The target is a DUF4890 domain-containing protein from Flavobacteriaceae.

Target sequence: MKKLLFTLLLIGGMSISAHAQSDKIKEKAAEKTEELNAQIIAGDASLALSDEQKEQLSAIYTEMLTAMKKVRKNDGDQEEMKEARKEYNKRIFGEILTKEQRKARRAGKDE

Starting nanobody, numbered sequentially along the chain: EVQLVESGGGVVQPGGSLRLSCAASGSIAGANFLAWYRQAPGKQRELVALINKRDTTYSADSVKGRFTISRVNAKDTVYLQMNSLRPEDTALYYCYMPLRVGGITFTYWGQGTLVTVSS

Computed backbone of the complex, before any changes:
């Protein structure tokens, strides 16, 4: 009984753990998306992210976090981490957010 | 490092009220804004309410008129008054505080307090 439960937990844990690690990155990406939204809203509540923007941002953050995990695994320093984020930040702030949303975000961060 | 501890969650019938509290281990006066988020089973975490440094408040459309965020800086505490609760409000509720130090934003989340609305 105990042995069987441990075996089932380990097998399920390995499958759940691999899926849970992928789900953890996606959950963190959704958190970053909601944090970005809060920064925008704090500056101008009328400019909250649309559902479509949230979907796009969550996908981009998932890609970014995966890339950063790879850099960290290879003992990348702070400059390598910054470089890995650079192209994703260009997409986020240059393609997904509107000019007005970027202004609101800066106001929400600075105030 | 700041810790956020939420409390006040529980089981309540539809139409009921709850008041959530978020006690910070440090000053909340420096935060550019404070927020409550929630996460229902199988859904993404979503912003529920926000209060900025000037006490301007925001509530998501789904809770507008029913939920009110407030804060008392002297107590380092953020509140969420929840009225006219619905089953759809069932979720884990999180307090959120960004703190900007030297141009870097540090973010703090509580562990959450569970709200269950069921008849």
């Amino acid at each position: 009984m105990k042995k069987l439960l441990f075996t089932l937990l380990l097998i399920g844990g390995m499958s759940i753990s691999a899926h849970a690690q992928s789900d953890k990155i996606k959950e963190k990406a959704a958190e970053k998306t909601e944090e970005l939204n809060a920064q925008i809203i704090a500056g101008d509540a009328s400019l909250a992210l649309s559902d479509e923007q949230k979907e796009q941002l969550s996908a981009i953050y998932t890609e970014m976090l995966t890339a950063m995990k790879k850099v960290r695994k290879n003992d990348g320093d702070q400059e390598e981490m910054k470089e890995a984020r650079k192209e994703y930040n260009k997409r986020i702030f240059g393609e997904i957010l509107t000019k007005e949303q970027r202004k609101a975000r800066r106001a929400g961060k600075d105030e | 490092e700041v810790q956020l501890v939420e409390s006040g969650g529980g089981v309540v019938q539809p139409g009921g009220s709850l008041r959530l509290s978020c006690a910070a281990s440090g000053s909340i006066a420096g935060a550019n804004f404070l927020a409550w988020y929630r996460q229902a089973p199988g859904k993404q975490r979503e912003l529920v309410a926000l209060i900025n440094k000037r006490d301007t408040t925001y509530s998501a459309d789904s809770v507008k008129g029913r939920f009110t965020i407030s804060r008392v800086n002297a107590k380092d505490t953020v509140y969420l008054q929840m009225n006219s609760l619905r089953p759809e409000d069932t979720a884990l509720y999180y307090c959120y505080m960004p703190l900007r130090v030297g141009g870097i934003t540090f973010t703090y989340w509580g562990q959450g307090t569970l709200v269950t609305v069921s008849s």

All structures and binding effects described here are computed by a model, not measured.

What happens when Tyr58, in the binder's CDR2, undergoes the replacement Tyr58Asp?

Prediction: The mutant ranks far lower and is discarded. Tyr58 rests against the target's Ile41 and Ala45, whereas with aspartate the model finds no reliable binding arrangement. A short, charged side chain is probably a poor cover for this nonpolar patch.

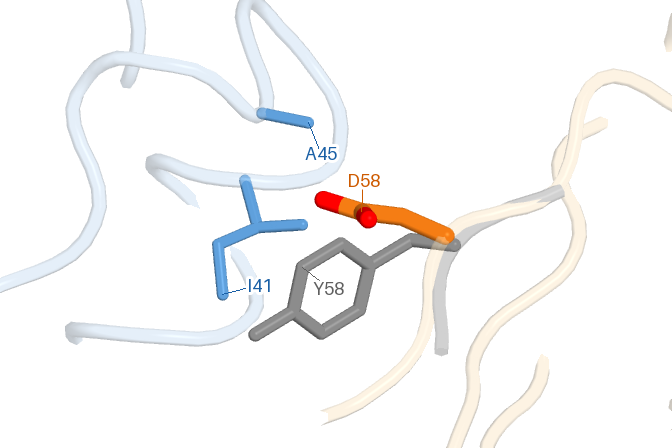
Tyr58Asp is laid onto the parent's pose beside target Ile41 and Ala45, with the old side chain gray, the new one orange and target residues blue. These views use one predicted model apiece and draw its polar contacts as dashes; a bond that most other predictions lack is treated as absent in the text.

How does Lys53His, also in CDR2, compare with the parent sequence?

Prediction: It ranks about the same and is not kept. Histidine touches the target's Glu111 as lysine does, and binder Trp109 gains contact with target Glu31. A full positive charge appears unnecessary here.

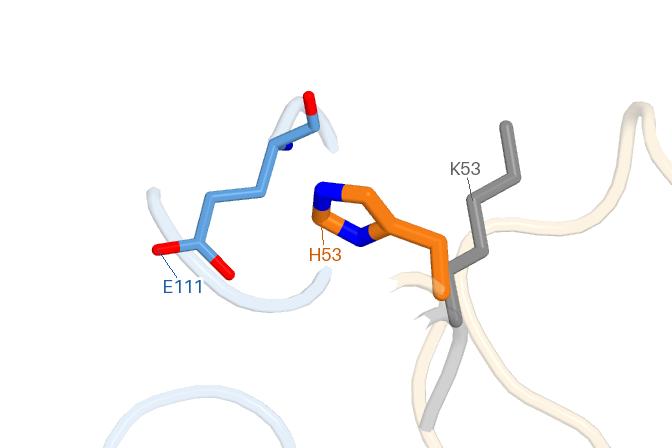
Lys53His is shown with target Glu111.

What does Tyr96Glu do at the base of the binder's CDR3?

Prediction: The ranking is essentially unchanged, so Tyr96 stays. Tyrosine lies against the target's Glu35, while glutamate makes no lasting contact, suggesting that this pairing contributes little.

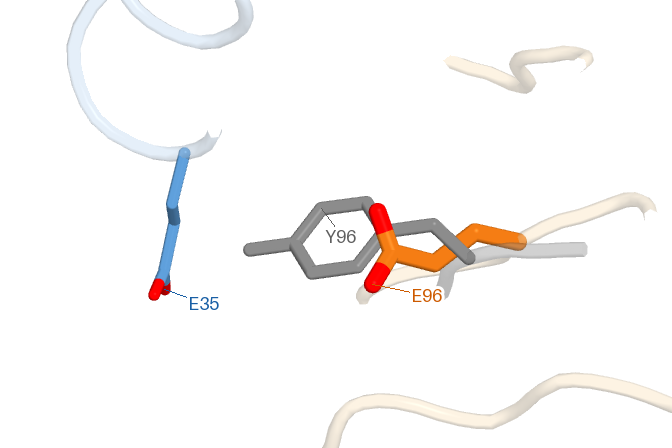
Tyr96Glu is shown with target Glu35.

How does the binder respond to Pro98Trp in CDR3?

Prediction: This mutant ranks higher and becomes the parent sequence. Proline has no persistent contact, but tryptophan reaches the target's Gln39 and Lys109, its broad ring plausibly filling unused space. Binder Asn32 gains a hydrogen bond to the target's Gly108 backbone, and binder Tyr96 gains one to Glu35. Binder Arg100 gives up its salt bridge with target Asp110 and leans on Lys109.

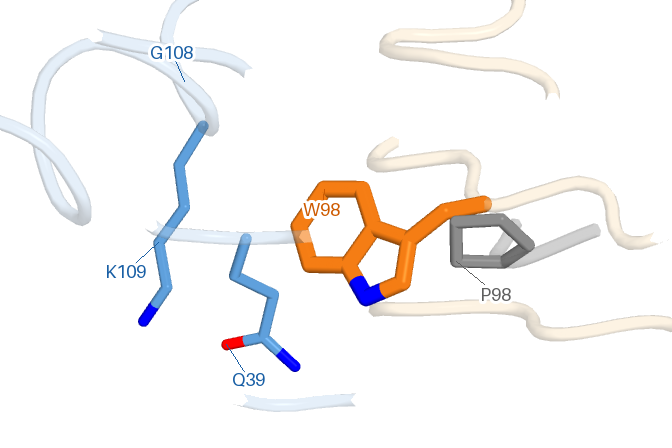
Pro98Trp is shown with target Gln39, Gly108 and Lys109.

With Trp98 in place, what follows from Asn52Val in CDR2?

Prediction: It ranks lower, and asparagine is retained. Asn52 hydrogen-bonds to the backbone of target Ala42; valine touches that residue but has no polar side-chain group to bond with. The binder's Asn32 and Tyr96 also lose their new hydrogen bonds, so the cost may be partly indirect.

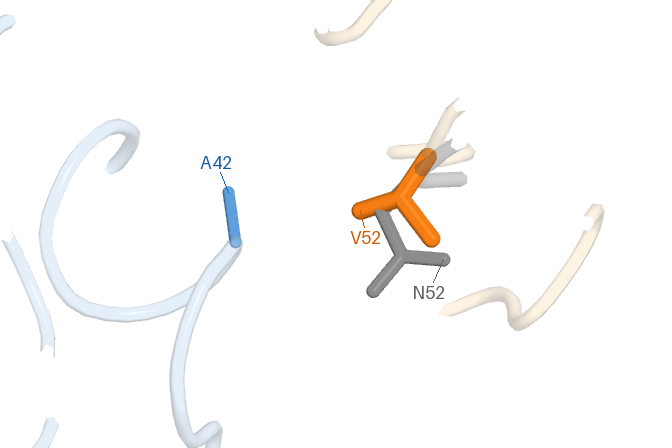
Asn52Val is shown with target Ala42.

Where does the CDR2 replacement Tyr58Val rank?

Prediction: Far lower than the parent sequence, which stands. Valine still meets the target's Ile41 and Ala45, so the list of partners alone does not explain the drop. Its smaller surface may cover them less well. New salt bridges, from binder Arg45 to target Glu31 and binder Arg54 to target Glu111, do not compensate.

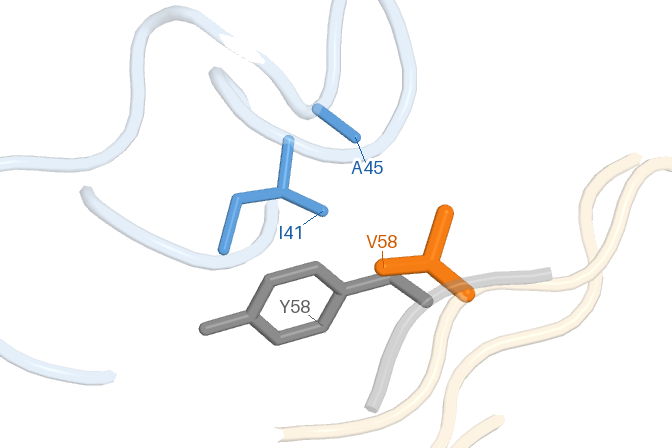
Tyr58Val is shown with target Ile41 and Ala45.

What is the effect of Gly103Asn in the CDR3 loop?

Prediction: The mutant ranks lower and is set aside. The backbone of Gly103 hydrogen-bonds to target Glu111, while asparagine makes no sustained contact. Binder Asn32 also loses its bond to target Gly108. Glycine may permit a loop shape that other residues adopt less readily.

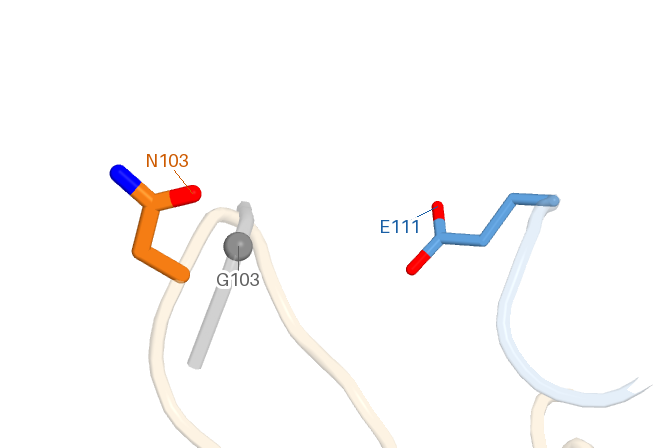
Gly103Asn is shown with target Glu111.

How does Phe33Leu, in the binder's CDR1, fare?

Prediction: It ranks much lower, so Phe33 remains. Phenylalanine covers the target's Ala38, Gln39 and Ala42; leucine reaches only the alanines. Binder Leu47 and Leu50 lose contact with Ala38 and Ala42, respectively. A flat ring may seat this region against the helix better than a branched chain does.

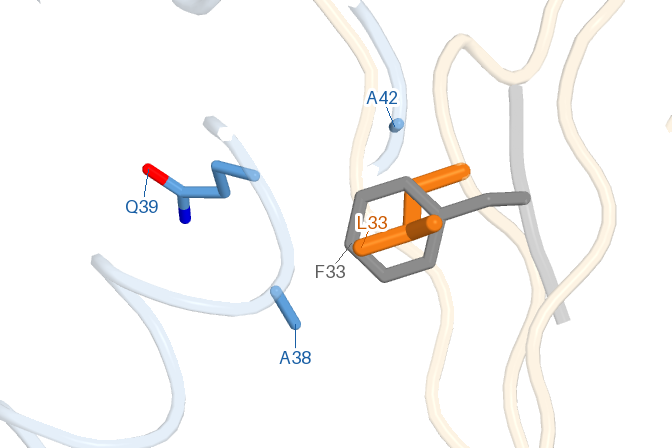
Phe33Leu is shown with target Ala38, Gln39 and Ala42.

What comes of Leu50Arg in CDR2?

Prediction: The mutant ranks far lower and is dropped. Leucine nestles against the target's Ala38, Ile41 and Ala42, but the arginine version cannot be placed on the target with confidence. A long, charged side chain is likely hard to bury among these nonpolar residues.

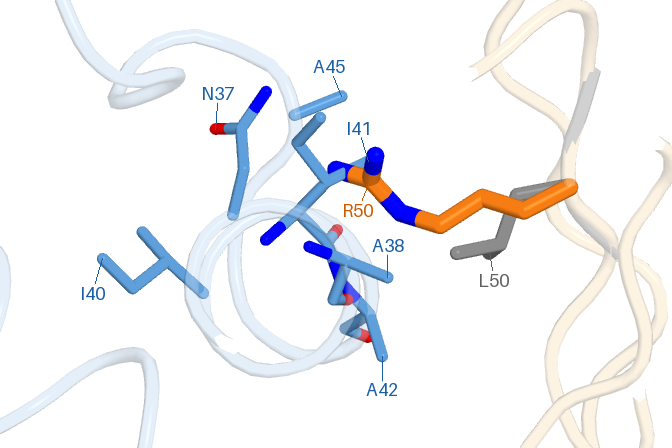
Leu50Arg is laid onto the parent's pose near target Asn37, Ala38, Ile40, Ile41, Ala42 and Ala45.

How does Val101Lys in CDR3 affect the ranking?

Prediction: The mutant ranks level with the parent sequence and is not adopted. Valine's backbone hydrogen-bonds to target Glu111, whereas lysine only grazes it. Binder Arg100 picks up contact with Glu111, perhaps offsetting the loss.

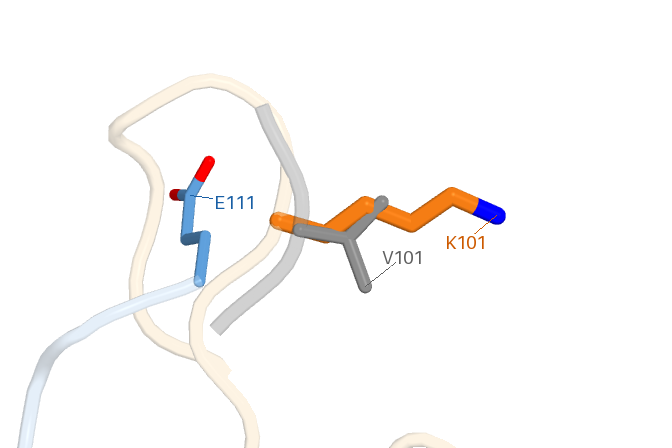
Val101Lys is shown with target Glu111.

What does the model make of Tyr58Ile in CDR2?

Prediction: It ranks far lower, and tyrosine stays. The ring's contact with target Ile41 and Ala45 gives way to a complex with no dependable pose. Together with the valine result, this suggests that hydrophobicity is insufficient and that tyrosine's size or shape matters.

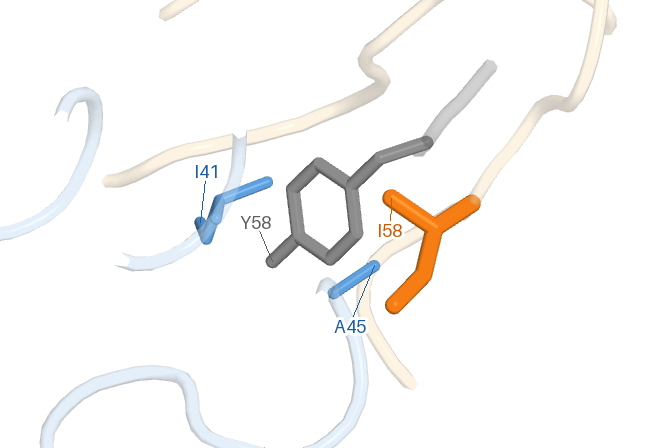
Tyr58Ile is shown with target Ile41 and Ala45.

What happens with Asn32Asp in CDR1?

Prediction: This replacement ranks lower and is not carried forward. Asn32 hydrogen-bonds to the target backbone at Gly108, Lys109 and Asp110, while aspartate merely brushes Gly108 and Lys109. Though similar in shape, aspartate lacks the amide group that can donate hydrogen bonds to backbone carbonyls, a likely reason for the drop.

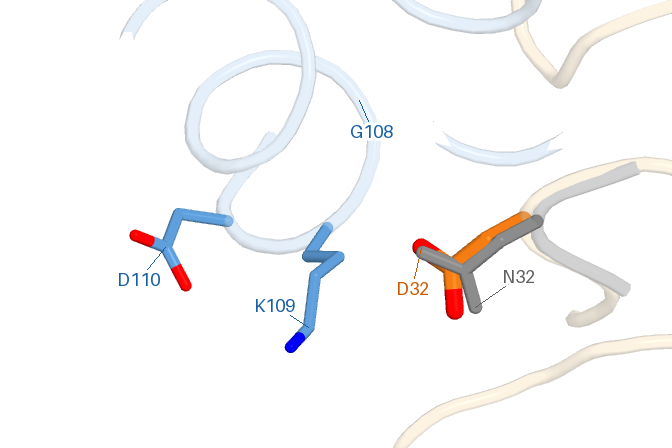
Asn32Asp is shown with target Gly108, Lys109 and Asp110.

How does Gly103Pro in CDR3 compare?

Prediction: It ranks lower, leaving the parent sequence unchanged. Glycine's backbone bond to target Glu111 disappears, as do the contacts of binder Asn32 with target Gly108 and binder Arg100 with target Lys109. Proline is rigid and has no backbone NH, but since asparagine also loses the bond, glycine's flexibility or small size is the likelier common explanation.

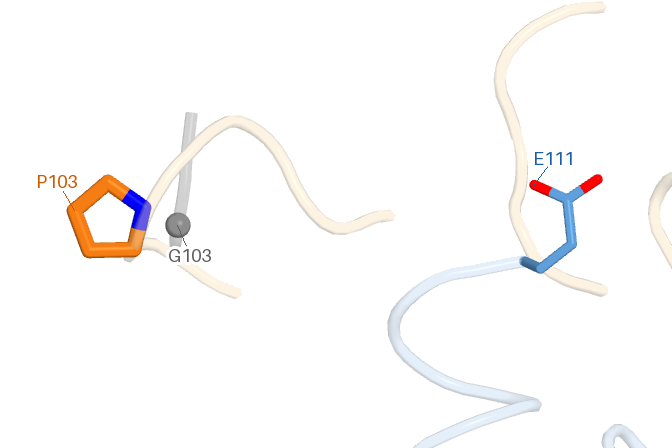
Gly103Pro is shown with target Glu111.

What is the result of Phe33Tyr in CDR1?

Prediction: The mutant ranks higher and takes over as the parent sequence. Tyrosine keeps the ring against target Ala38 and Ala42 but no longer touches Gln39, and the binder's framework residues Tyr37 and Leu47 lose their hydrogen bonds with target Glu34. The added hydroxyl has no evident bonding partner, so the contacts leave the gain unexplained.

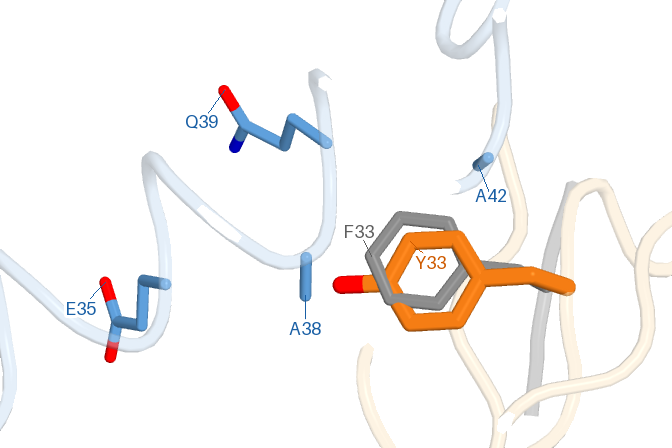
Phe33Tyr is shown with target Glu35, Ala38, Gln39 and Ala42.

With Tyr33 and Trp98 present, what does Arg100Lys do in CDR3?

Prediction: The two sequences rank about equally, and arginine is kept. Arg100 lies against the target's Lys109, close to a like charge, while lysine contacts Glu111 instead. Any relief of repulsion may be balanced by the lost contact.

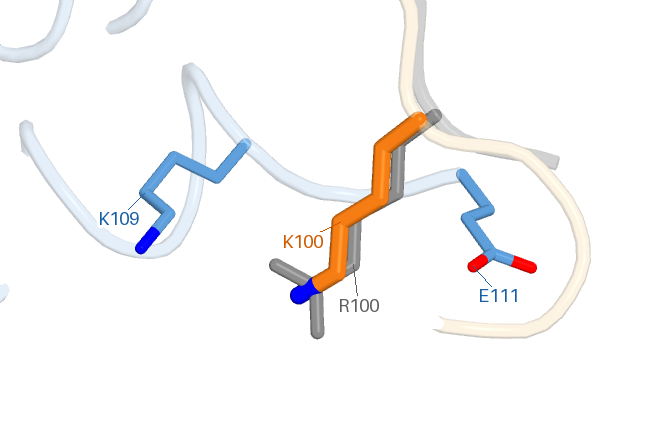
Arg100Lys is shown with target Lys109 and Glu111.

How does the CDR3 replacement Trp98Ser fare?

Prediction: It ranks far lower and is abandoned. Tryptophan presses against target Lys109, whereas serine has no lasting contact and probably leaves a gap. Binder Asn32 loses its bond to target Gly108, and binder Arg100 loses contact with Lys109. The framework hydrogen bonds to target Glu34 return without rescuing the mutant.

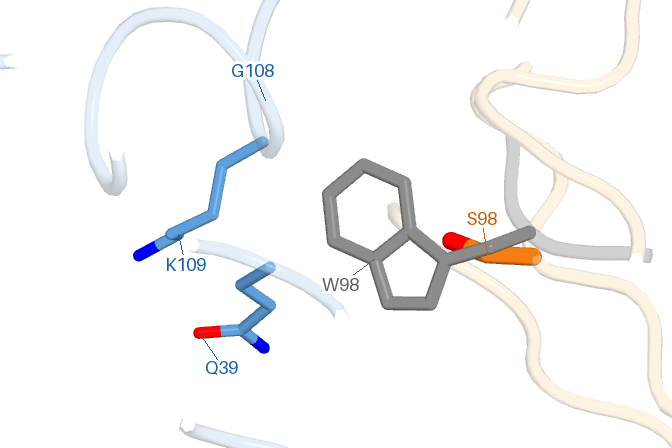
Trp98Ser is shown with target Gln39, Gly108 and Lys109.

What follows from Tyr96Lys at the base of CDR3?

Prediction: This mutant ranks higher and is the new parent sequence. Tyr96 has no stable contact at this stage; lysine lightly touches target Glu35, and binder Trp98 regains contact with target Gln39. Attraction to the nearby acidic residues may help. However, no salt bridge forms, and glutamate here costs nothing in the starting design, so charge is only a tentative explanation.

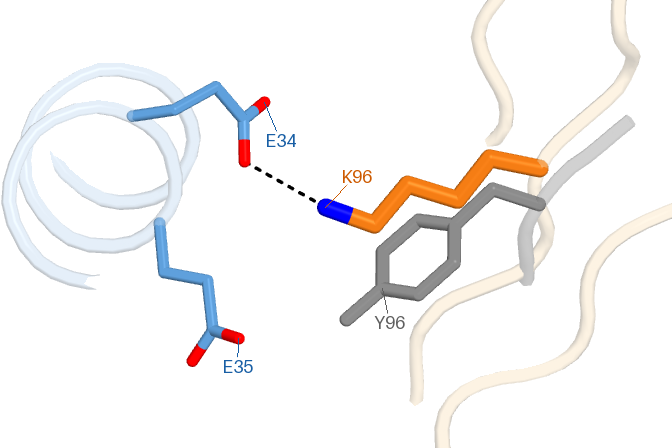
Tyr96Lys is shown with target Glu34 and Glu35.

Where does Tyr33Ser in CDR1 rank?

Prediction: It ranks much lower, so Tyr33 is retained. Tyrosine lies over target Ala38 and Ala42, but with serine the model settles on no trustworthy arrangement. A hydroxyl without the ring appears inadequate, consistent with the aromatic preference suggested by leucine.

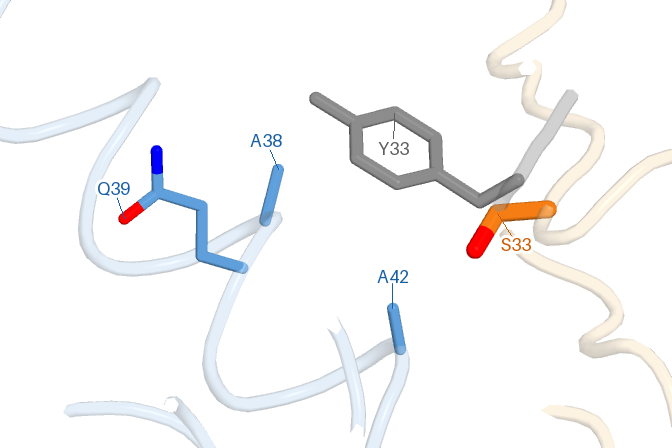
Tyr33Ser is shown with target Ala38, Gln39 and Ala42.

What is the effect of Trp98Leu in CDR3?

Prediction: The mutant ranks far lower and is not kept. Tryptophan spans the target's Gln39 and Lys109, while leucine only skims Glu35. Binder Asn32 loses its bond to target Asp110, and binder Arg100 and Gly102 let go of target Glu111. As with serine, the smaller side chain seems unable to support the neighboring contacts.

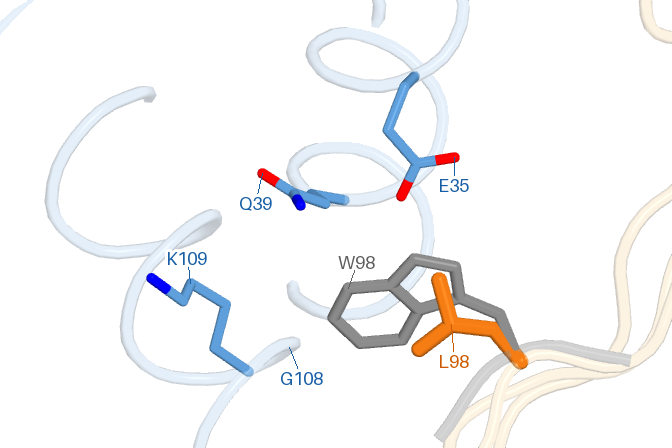
Trp98Leu is shown with target Glu35, Gln39, Gly108 and Lys109.

The best design combines Pro98Trp, Phe33Tyr and Tyr96Lys. It ranks far higher than the starting nanobody, and its interface is predicted with confidence.

Final sequence: EVQLVESGGGVVQPGGSLRLSCAASGSIAGANYLAWYRQAPGKQRELVALINKRDTTYSADSVKGRFTISRVNAKDTVYLQMNSLRPEDTALYYCKMWLRVGGITFTYWGQGTLVTVSS

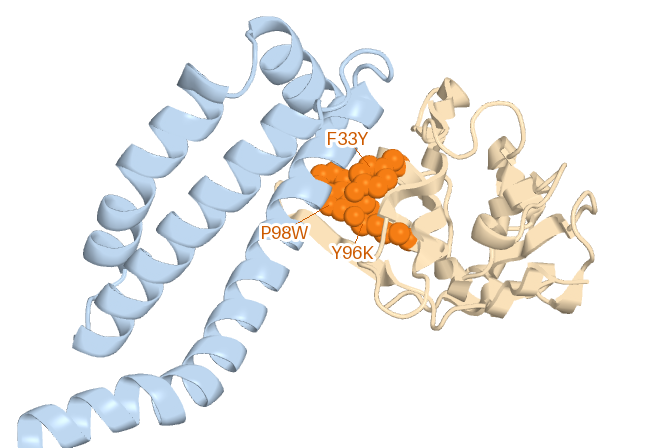
The whole final complex is shown with the target pale blue, the binder pale orange and the side chains that differ from the start as orange spheres.

For this target, the predictions favor a binder that covers the nonpolar patch formed by Ala38, Ile41, Ala42, Ala45 and Ala48 while holding the C-terminal residues Gly108 to Glu111 with hydrogen bonds. On the patch, they favor an aromatic ring at binder position 33, preferably tyrosine, along with leucine at 50 and tyrosine at 58. The large ring of binder Trp98 links the two regions by touching target Gln39 and Lys109.

Polar recognition relies heavily on the target's backbone, which binder Asn32 engages at Gly108 to Asp110 and binder Asn52 at Ala42. The binder's own backbone at Gly102 and Gly103 bonds to target Glu111. Lysine is favored at binder position 96, for uncertain reasons, while positions 53, 100 and 101 tolerate the replacements tried.

The predictions argue against smaller, nonaromatic side chains at binder positions 33, 58 and 98, charged residues on the nonpolar patch, and giving up the amides at 32 and 52 or the glycine at 103. Extra salt bridges elsewhere do not make up for these losses in predicted binding.